The target was arsenate reductase.

Target sequence: MDVVIYHNPACGTSRNTLAMIRNAGIEPRVVEYLKTPPARAVLADLITRAGLTVRAALREKGTPYAELGLDDPALSDDALLDAMMAHPILINRPIVVSPLGVRLCRPSERVLDLLPPQQGPFAKEDGEQVVDDAGRQITG

Starting minibinder sequence: QNISSEDEFDFEDYEEALAYYLMLIRQAKALGNSKANKIAIKFYKKKIKEAEKKFGYNKAFFEKYGFYIYFQ

The two are predicted to dock like this:
Amino acid sequence: MDVVIYHNPACGTSRNTLAMIRNAGIEPRVVEYLKTPPARAVLADLITRAGLTVRAALREKGTPYAELGLDDPALSDDALLDAMMAHPILINRPIVVSPLGVRLCRPSERVLDLLPPQQGPFAKEDGEQVVDDAGRQITG
Amino acid sequence: QNISSEDEFDFEDYEEALAYYLMLIRQAKALGNSKANKIAIKFYKKKIKEAEKKFGYNKAFFEKYGFYIYFQ
Repeated sequence: MDVVIYHNPACGTSRNTLAMIRNAGIEPRVVEYLKTPPARAVLADLITRAGLTVRAALREKGTPYAELGLDDPALSDDALLDAMMAHPILINRPIVVSPLGVRLCRPSERVLDLLPPQQGPFAKEDGEQVVDDAGRQITG
Repeated sequence: QNISSEDEFDFEDYEEALAYYLMLIRQAKALGNSKANKIAIKFYKKKIKEAEKKFGYNKAFFEKYGFYIYFQ
């Protein structure tokens, strides 16, 4: 199964997502989008396929979003895409692509819908258990 | 401590944080001198200052890596 992750290694959600892909027995293609941002058309396609508005794909916390005035609701989708291309830190993460779909994996366990069964238990870096010993997602 | 899975950057030391934000400053500078890029650079410099307070400033590391990233 071919999997692509648009990854930020400084982000805990992105790291947990990548680890769950690997726990399914898959080595994904890792795109560090801060170093190698996707082309504008690719980014727009990812957002559409993930079922997001362009605004929903913007990252606010920890970015210059507010300082750049991006909260203005009159800004067009093109203006927001232009901002993401100029400042890739504004791209929300991680976006994961598999034959089963495209998702913004926030929280990270949303990636499980894109993968074959987990090959064992999984716990996030903070110790939160997500997948039990039988490979089933813990839902509550 | 209160590490949330909700998106906090989780740097272990000053050097990691500095390298990250200097990369972003370099990218913003490569886009030119627009007002938006100057705003972003100011934001990244603020984040570096926050990391200095949190982890302690490492002068030797900044002199070794900061000048290459900052002035290239």

All structures and outcomes here were computed rather than measured, so each gain or loss in binding is a prediction.

The first mutant carried S4Y, at a binder loop serine with no steady target contact. It ranked about level with the starting design, which remained the current lead. Tyr4 found no steady partner either. The binder's Glu6 gained a salt bridge to target Lys124 and a hydrogen bond to the Ser108 backbone, but also approached the like-charged Glu109, possibly offsetting those gains.

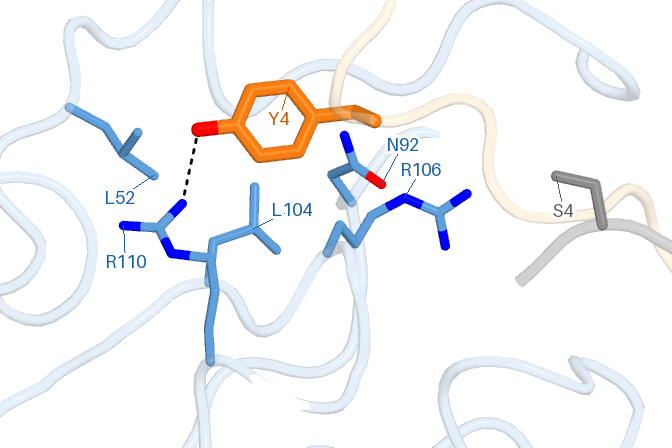
S4Y with the old binder laid onto the new pose, showing the old side chain in gray, the new one in orange, and target residues including Asn92, Arg106 and Arg110 in blue. The close-ups each come from a single predicted structure, whose polar contacts are dashed; the text follows the consensus of the predictions, so the two can differ.

F9E replaced a loop phenylalanine that only grazed target Ala10 and Cys11. The change was computed to be highly favorable, and this mutant became the current lead. Glu9 rested against target Ala10 and formed a salt bridge with Arg59, while the backbones of binder Asp7 and Asp10 gained hydrogen bonds to target Arg59 and Ala10, respectively. Exchanging a poorly engaged ring for a complementary charge probably anchored the surrounding loop.

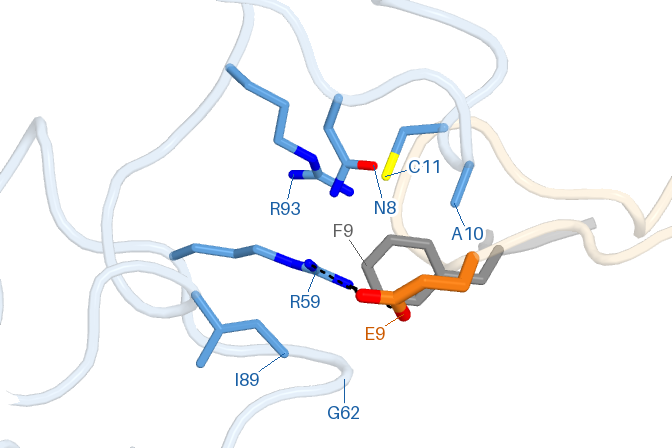
F9E beside target Asn8, Ala10, Cys11 and Arg59.

The next mutant combined E8Y, R26I, A28T and E52D. The binder's loop residue Glu8 had lain against target Lys61, and in the helices Ala28 had brushed target His87 while Arg26 and Glu52 had no steady contacts. The ranking hardly moved, and the changes were dropped. Tyr8 met target Lys61 and Gly62, and binder Asp7 gained a salt bridge to that lysine, but binder Tyr44 left target Pro64. These differences may have balanced out.

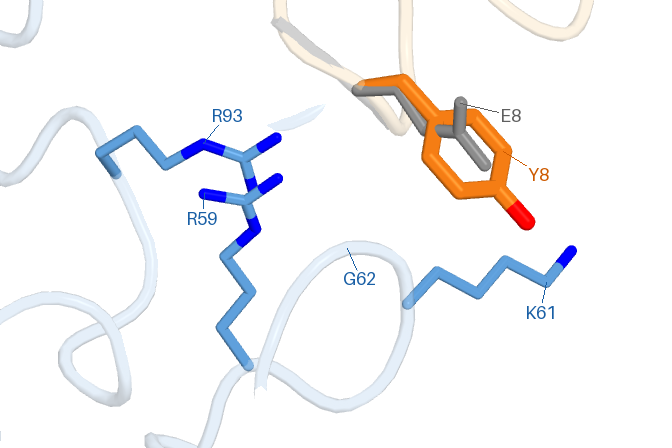
E8Y near target Arg59, Lys61, Gly62 and Arg93.

S4Y, Y20F, L31A and N58Q came together. In the binder's first helix, Tyr20 had hydrogen-bonded to target Asn8 and touched Ala10 and Leu34, and Leu31 had rested on target Ala86. Binder Ser4 and Asn58 had no steady partners. The set was computed to be roughly neutral and was not kept. Phe20 sat against target Leu34 and Ile89, Ala31 lost contact, and binder Glu9 picked up a hydrogen bond to target Asn8. The contact made by Leu31 appeared dispensable in this combination.

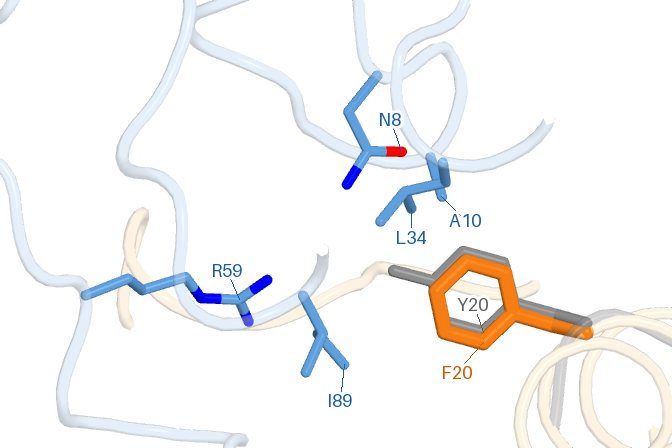
Y20F among target Asn8, Ala10, Leu34 and Ile89.

Y20F was then tried alone, removing the hydroxyl from the tyrosine that bonded to target Asn8. It ranked alongside the current lead, which was retained. Phe20 again met target Leu34 and Ile89, and binder Glu9 again took up the bond to Asn8, which may explain why the hydroxyl was not missed.

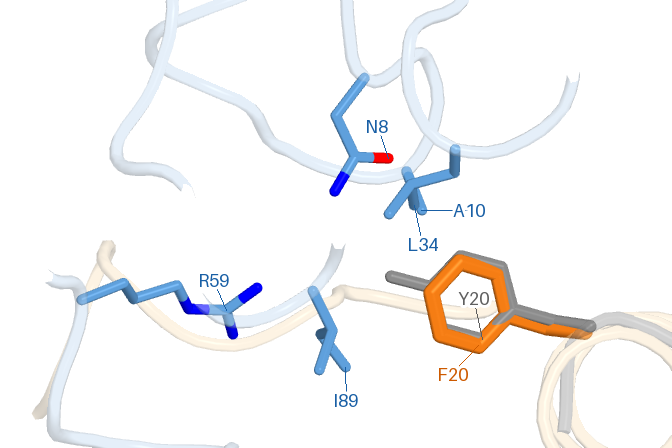
Y20F with target Asn8, Leu34, Arg59 and Ile89.

Another mutant joined E9Q, D10M, Y20L and Y44K. Binder Glu9 and Asp10 had formed salt bridges with target Arg59 and Arg15, respectively. Tyr20 had contacted target Asn8, Ala10 and Leu34, and Tyr44, in the second helix, had covered target Pro64 and Ile89. The mutant ranked far lower, and no reliable binding arrangement emerged. Losing two charge pairs while placing lysine on a nonpolar patch was a plausible cause, though no single change could be blamed.

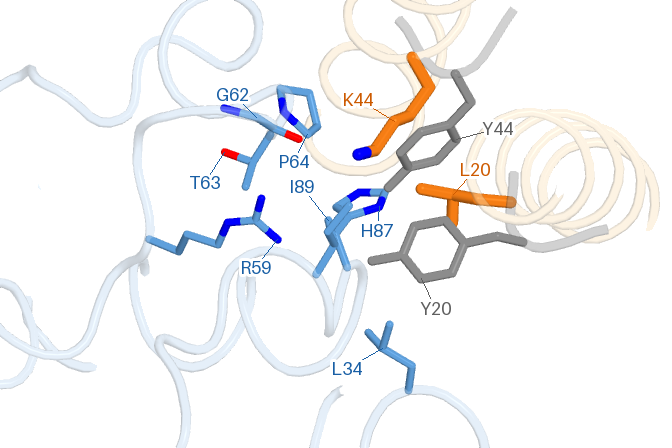
Y20L and Y44K laid onto the earlier design's pose, near target Leu34, Pro64 and Ile89.

E6D, Y20F, F43I and K46R followed. Binder Glu6 had hydrogen-bonded to target Thr13, Asn16 and Arg106, and Tyr20 to target Asn8. Phe43 had spanned target Gly62, Thr63, Pro64 and Glu67, and Lys46 had paired with that glutamate. This combination was computed to be unfavorable. Arg46 preserved the salt bridge, but Asp6 merely brushed target Arg106, and Ile43 reached only Pro64 and Glu67. Since Y20F alone had been neutral, the smaller side chains at positions 6 and 43 were the likelier causes.

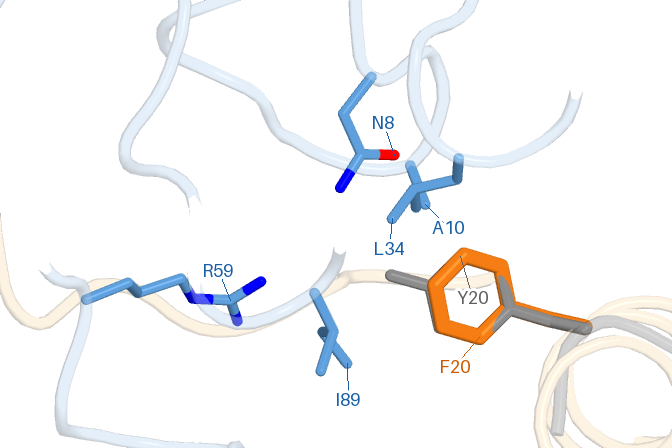
Y20F shown with target Asn8, Ala10, Leu34 and Ile89.

E6N, D7H and E8R altered consecutive loop acids, alongside A36I in the second helix. Glu6 had bonded to target Thr13, Asn16 and Arg106, Asp7 had a salt bridge to Arg106, Glu8 had touched target Lys61, and Ala36 had grazed target Leu68 and His87. The result ranked far below the current lead. Asn6 kept only its backbone bond to Arg106, His7 lost the salt bridge, and Arg8 left Lys61, although Ile36 settled on Leu68. Stripping negative charge from the loop probably suited this basic surface poorly.

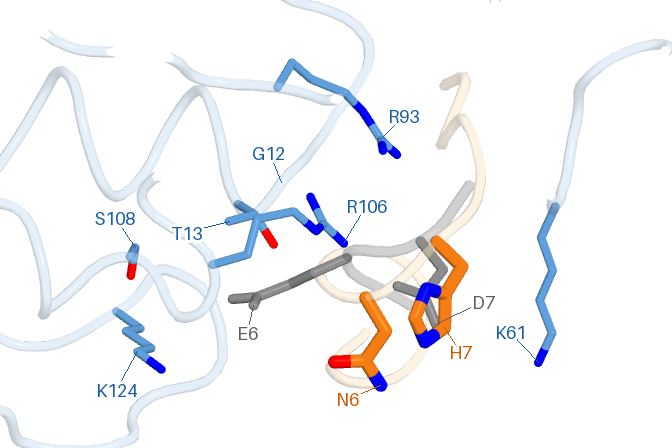
D7H and E6N near target Thr13, Lys61, Arg93 and Arg106.

The next set was E6Q, E8L, D10N and L24E. Binder Glu6 had engaged the target around Thr13, Glu8 at Lys61, Asp10 at Ala10 and Arg15, and Leu24 at Ile89. It was computed to be strongly unfavorable. The binder shifted, Gln6 lost steady contact, Asn10 moved to target Asn8, Gly62 and Ile89, and Glu9 lost its bridge to target Arg59. Leu8 stayed on Lys61, but Glu24 left Ile89. Both the less acidic loop and a charge in place of a nonpolar contact may have contributed.

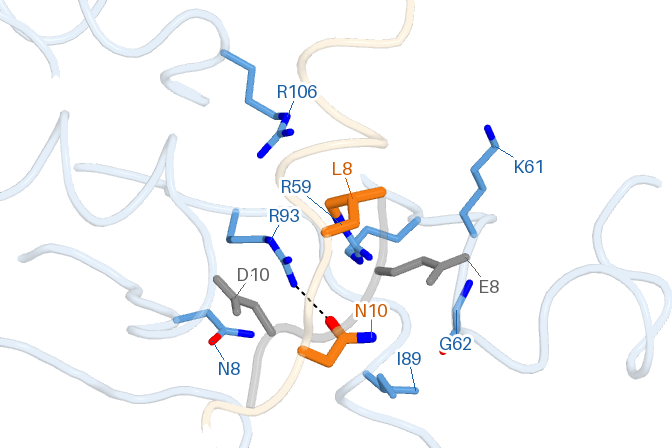
D10N and E8L near target Asn8, Arg59, Lys61 and Ile89, with the old binder laid onto the new pose.

E8K, L24S, Q27K and I39E were tested together. Glu8 had touched target Lys61, Leu24 target Ile89, and Ile39 target Glu67 and Leu68, while Gln27 had hydrogen-bonded to the backbone of target Leu34. The mutant ranked much lower. Lys8 and Ser24 had no steady partners, Lys27 lost the hydrogen bond, and Glu39 touched only Glu67. The pose moved, separating binder Glu9 from target Arg59. Like charges facing Lys61 and Glu67, together with lost hydrophobic contact, offered a likely explanation.

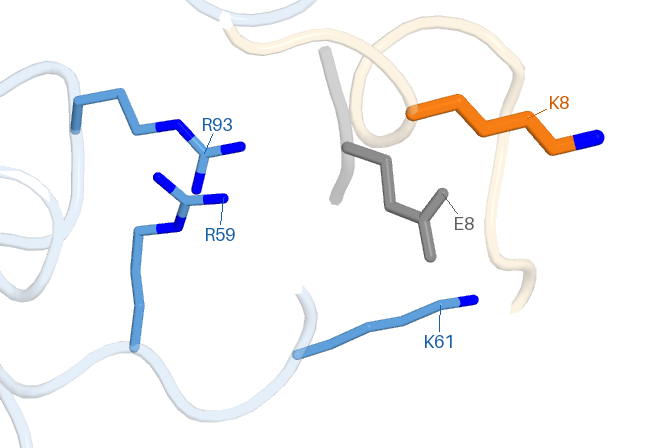
E8K with target Arg59, Lys61 and Arg93.

S4Y was tried as the sole change to the current lead, where Ser4 still lacked a steady contact. The computed effect was negligible, and serine stayed. Tyr4 now leaned on target Asp126, but that contact apparently added little.

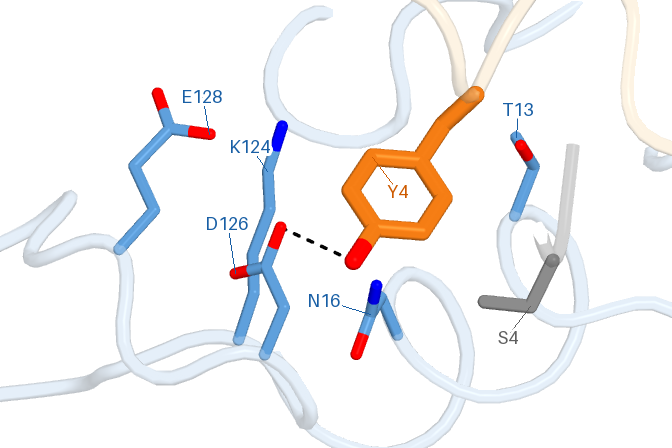
S4Y near target Thr13, Asn16, Lys124 and Asp126, with the old binder laid onto the new pose.

A28S changed a first-helix alanine that lightly touched target His87. It ranked about the same and was not carried forward. Ser28 remained just as peripheral, which probably explained the tolerance. A new salt bridge from binder Asp7 to target Arg93 brought no evident benefit.

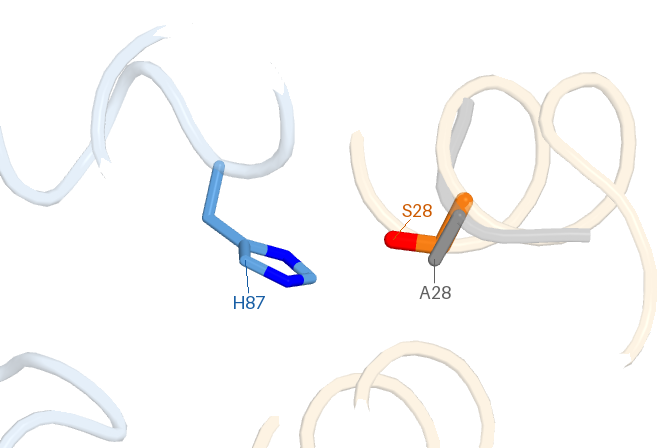
A28S beside target His87.

E8N, E9Y, D10M and A36H made up another mutant. The binder's Glu8 had rested on target Lys61, Glu9 and Asp10 had paired with target Arg59 and Arg15, and Ala36 had skimmed target Leu68 and His87. The changes were computed to be very unfavorable. Both salt bridges disappeared, as did the backbone bonds from binder Asp7 to target Arg59 and Arg93. His36 made fuller contact with Leu68, but presumably could not compensate for the loosened loop.

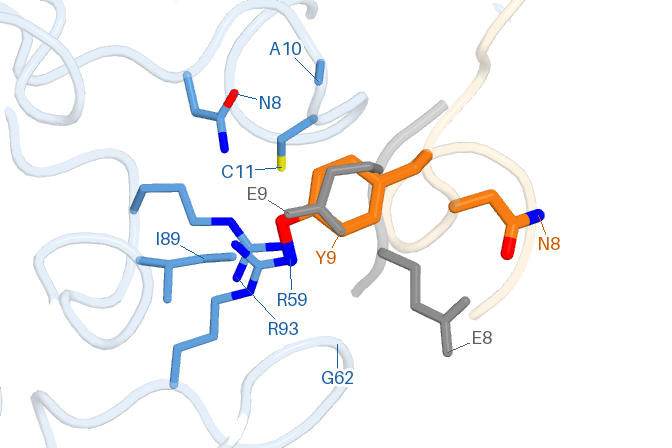
E9Y and E8N near target Ala10, Arg59 and Arg93.

E9F was combined with L22V, M23G and N37D. Glu9 had bridged to target Arg59, Met23 had lain across target Leu34 and Lys35, Asn37 had grazed target His87, and Leu22 had no steady contact. This mutant ranked far lower and could not be placed on the target with confidence. Undoing F9E probably mattered, and glycine may also have removed packing and weakened the first helix.

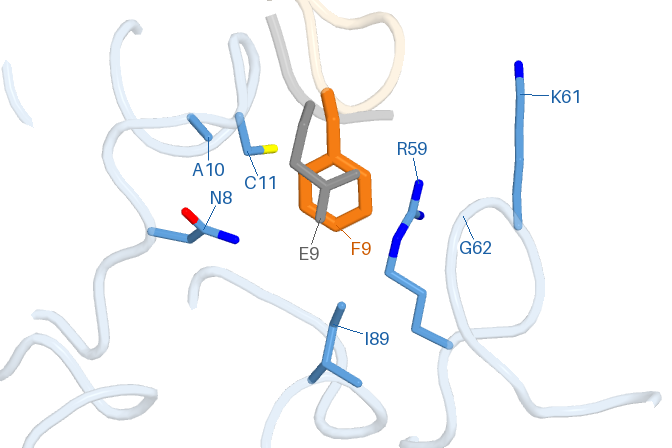
E9F with target Asn8, Ala10, Arg59 and Lys61.

E9Y alone replaced the glutamate that touched target Ala10 and paired with Arg59. It was computed to be strongly unfavorable. Tyr9 still hydrogen-bonded to Arg59, but binder Asp7 lost its backbone bonds to target Arg59 and Arg93. A bulky neutral side chain thus seemed unable to stand in for the carboxylate, consistent with the much lower ranking of the original phenylalanine.

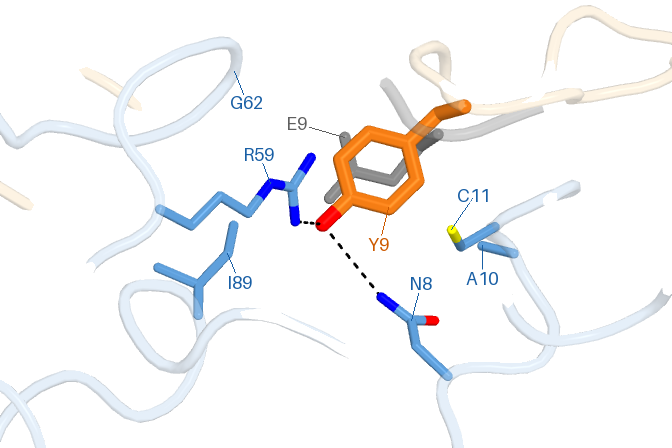
E9Y beside target Asn8, Ala10 and Arg59.

N2R, S4Y, Y20R and G66K were introduced together. Of the old residues, only Tyr20 had steady contacts, with target Asn8, Ala10 and Leu34. The mutant ranked higher and became the current lead, with all four changes kept. Tyr4 lay against target Gly12, Glu125 and Asp126 and hydrogen-bonded to Asn16, while Arg2 touched target Arg15 despite their like charges. Arg20 retained the contacts with Asn8 and Leu34, and Lys66 had no steady partner. Binder Ser5 gained a backbone bond to target Gly12, and Asp7 gained a salt bridge to target Lys61 while losing its backbone bond to Arg59. Closer seating of the binder's N-terminal segment may explain the gain, but S4Y alone had been neutral, and no single change could be credited.

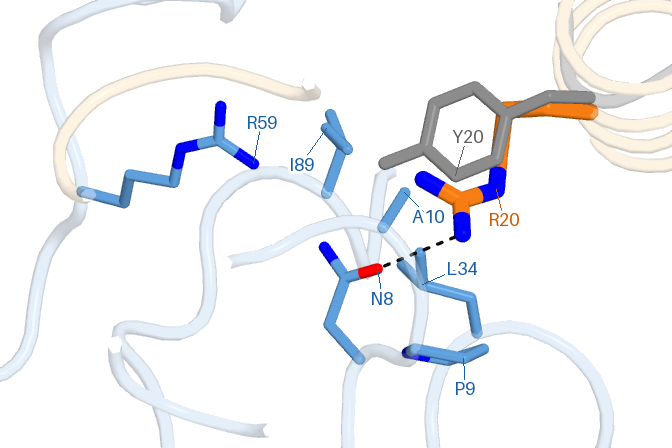
Y20R near target Asn8, Pro9, Ala10 and Leu34.

The next mutant carried R2N, E9A, E16L and Q27I. Arg2 had touched target Arg15, Glu9 had engaged target Asn8, Ala10 and Arg59, Glu16 had brushed Ala10, and Gln27 had bonded to the backbone of target Leu34. It ranked far below the current lead and yielded no dependable pose. Loss of the Glu9 carboxylate was a likely contributor, given the other results at that position, though the accompanying changes could also have mattered.

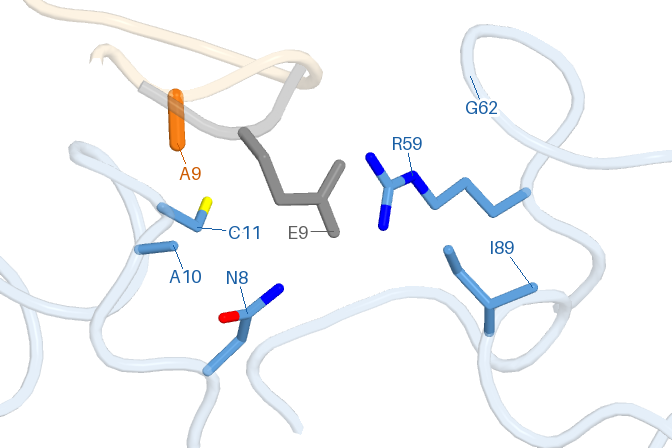
E9A with target Asn8, Ala10, Cys11 and Arg59.

The best design overall carried N2R, S4Y, F9E, Y20R and G66K. It ranked far higher than the starting design, and its interface was predicted with confidence.

Final sequence: QRIYSEDEEDFEDYEEALARYLMLIRQAKALGNSKANKIAIKFYKKKIKEAEKKFGYNKAFFEKYKFYIYFQ

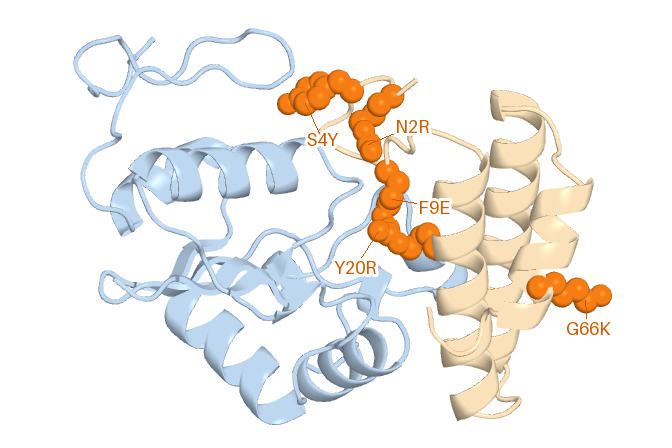
The whole final complex, with the target in pale blue, the binder in pale orange, and side chains that differ from the start as orange spheres.

Above all, the predictions favored an acidic binder loop against the target's basic residues. Glutamate at position 9, paired with target Arg59, had the clearest support from single changes. Around it, binder Asp7 paired with target Lys61 and Arg106, Glu8 with Lys61, and Asp10 with target Arg15, while Glu6 and its neighbors supplied backbone hydrogen bonds. Support for those acids came from combined changes, and position 8 also accepted tyrosine. Tyrosine at position 4 was favored only as part of a combination.

On the helices, the favored designs kept sizable hydrophobic or aromatic side chains: Met23 on target Leu34, Leu24 on target Ile89, Ile39 on target Leu68, and Phe43 and Tyr44 around target Pro64. Binder Gln27 added a hydrogen bond to the Leu34 backbone, and Lys46 offered a positive charge to target Glu67. Position 20 accommodated tyrosine, phenylalanine or arginine, each touching Leu34. The predictions argued against aromatic or other neutral residues at position 9 and against removing several loop acids at once. Less certainly, they also disfavored making the helices' packing residues smaller or charged at positions 23, 24, 39, 43 and 44.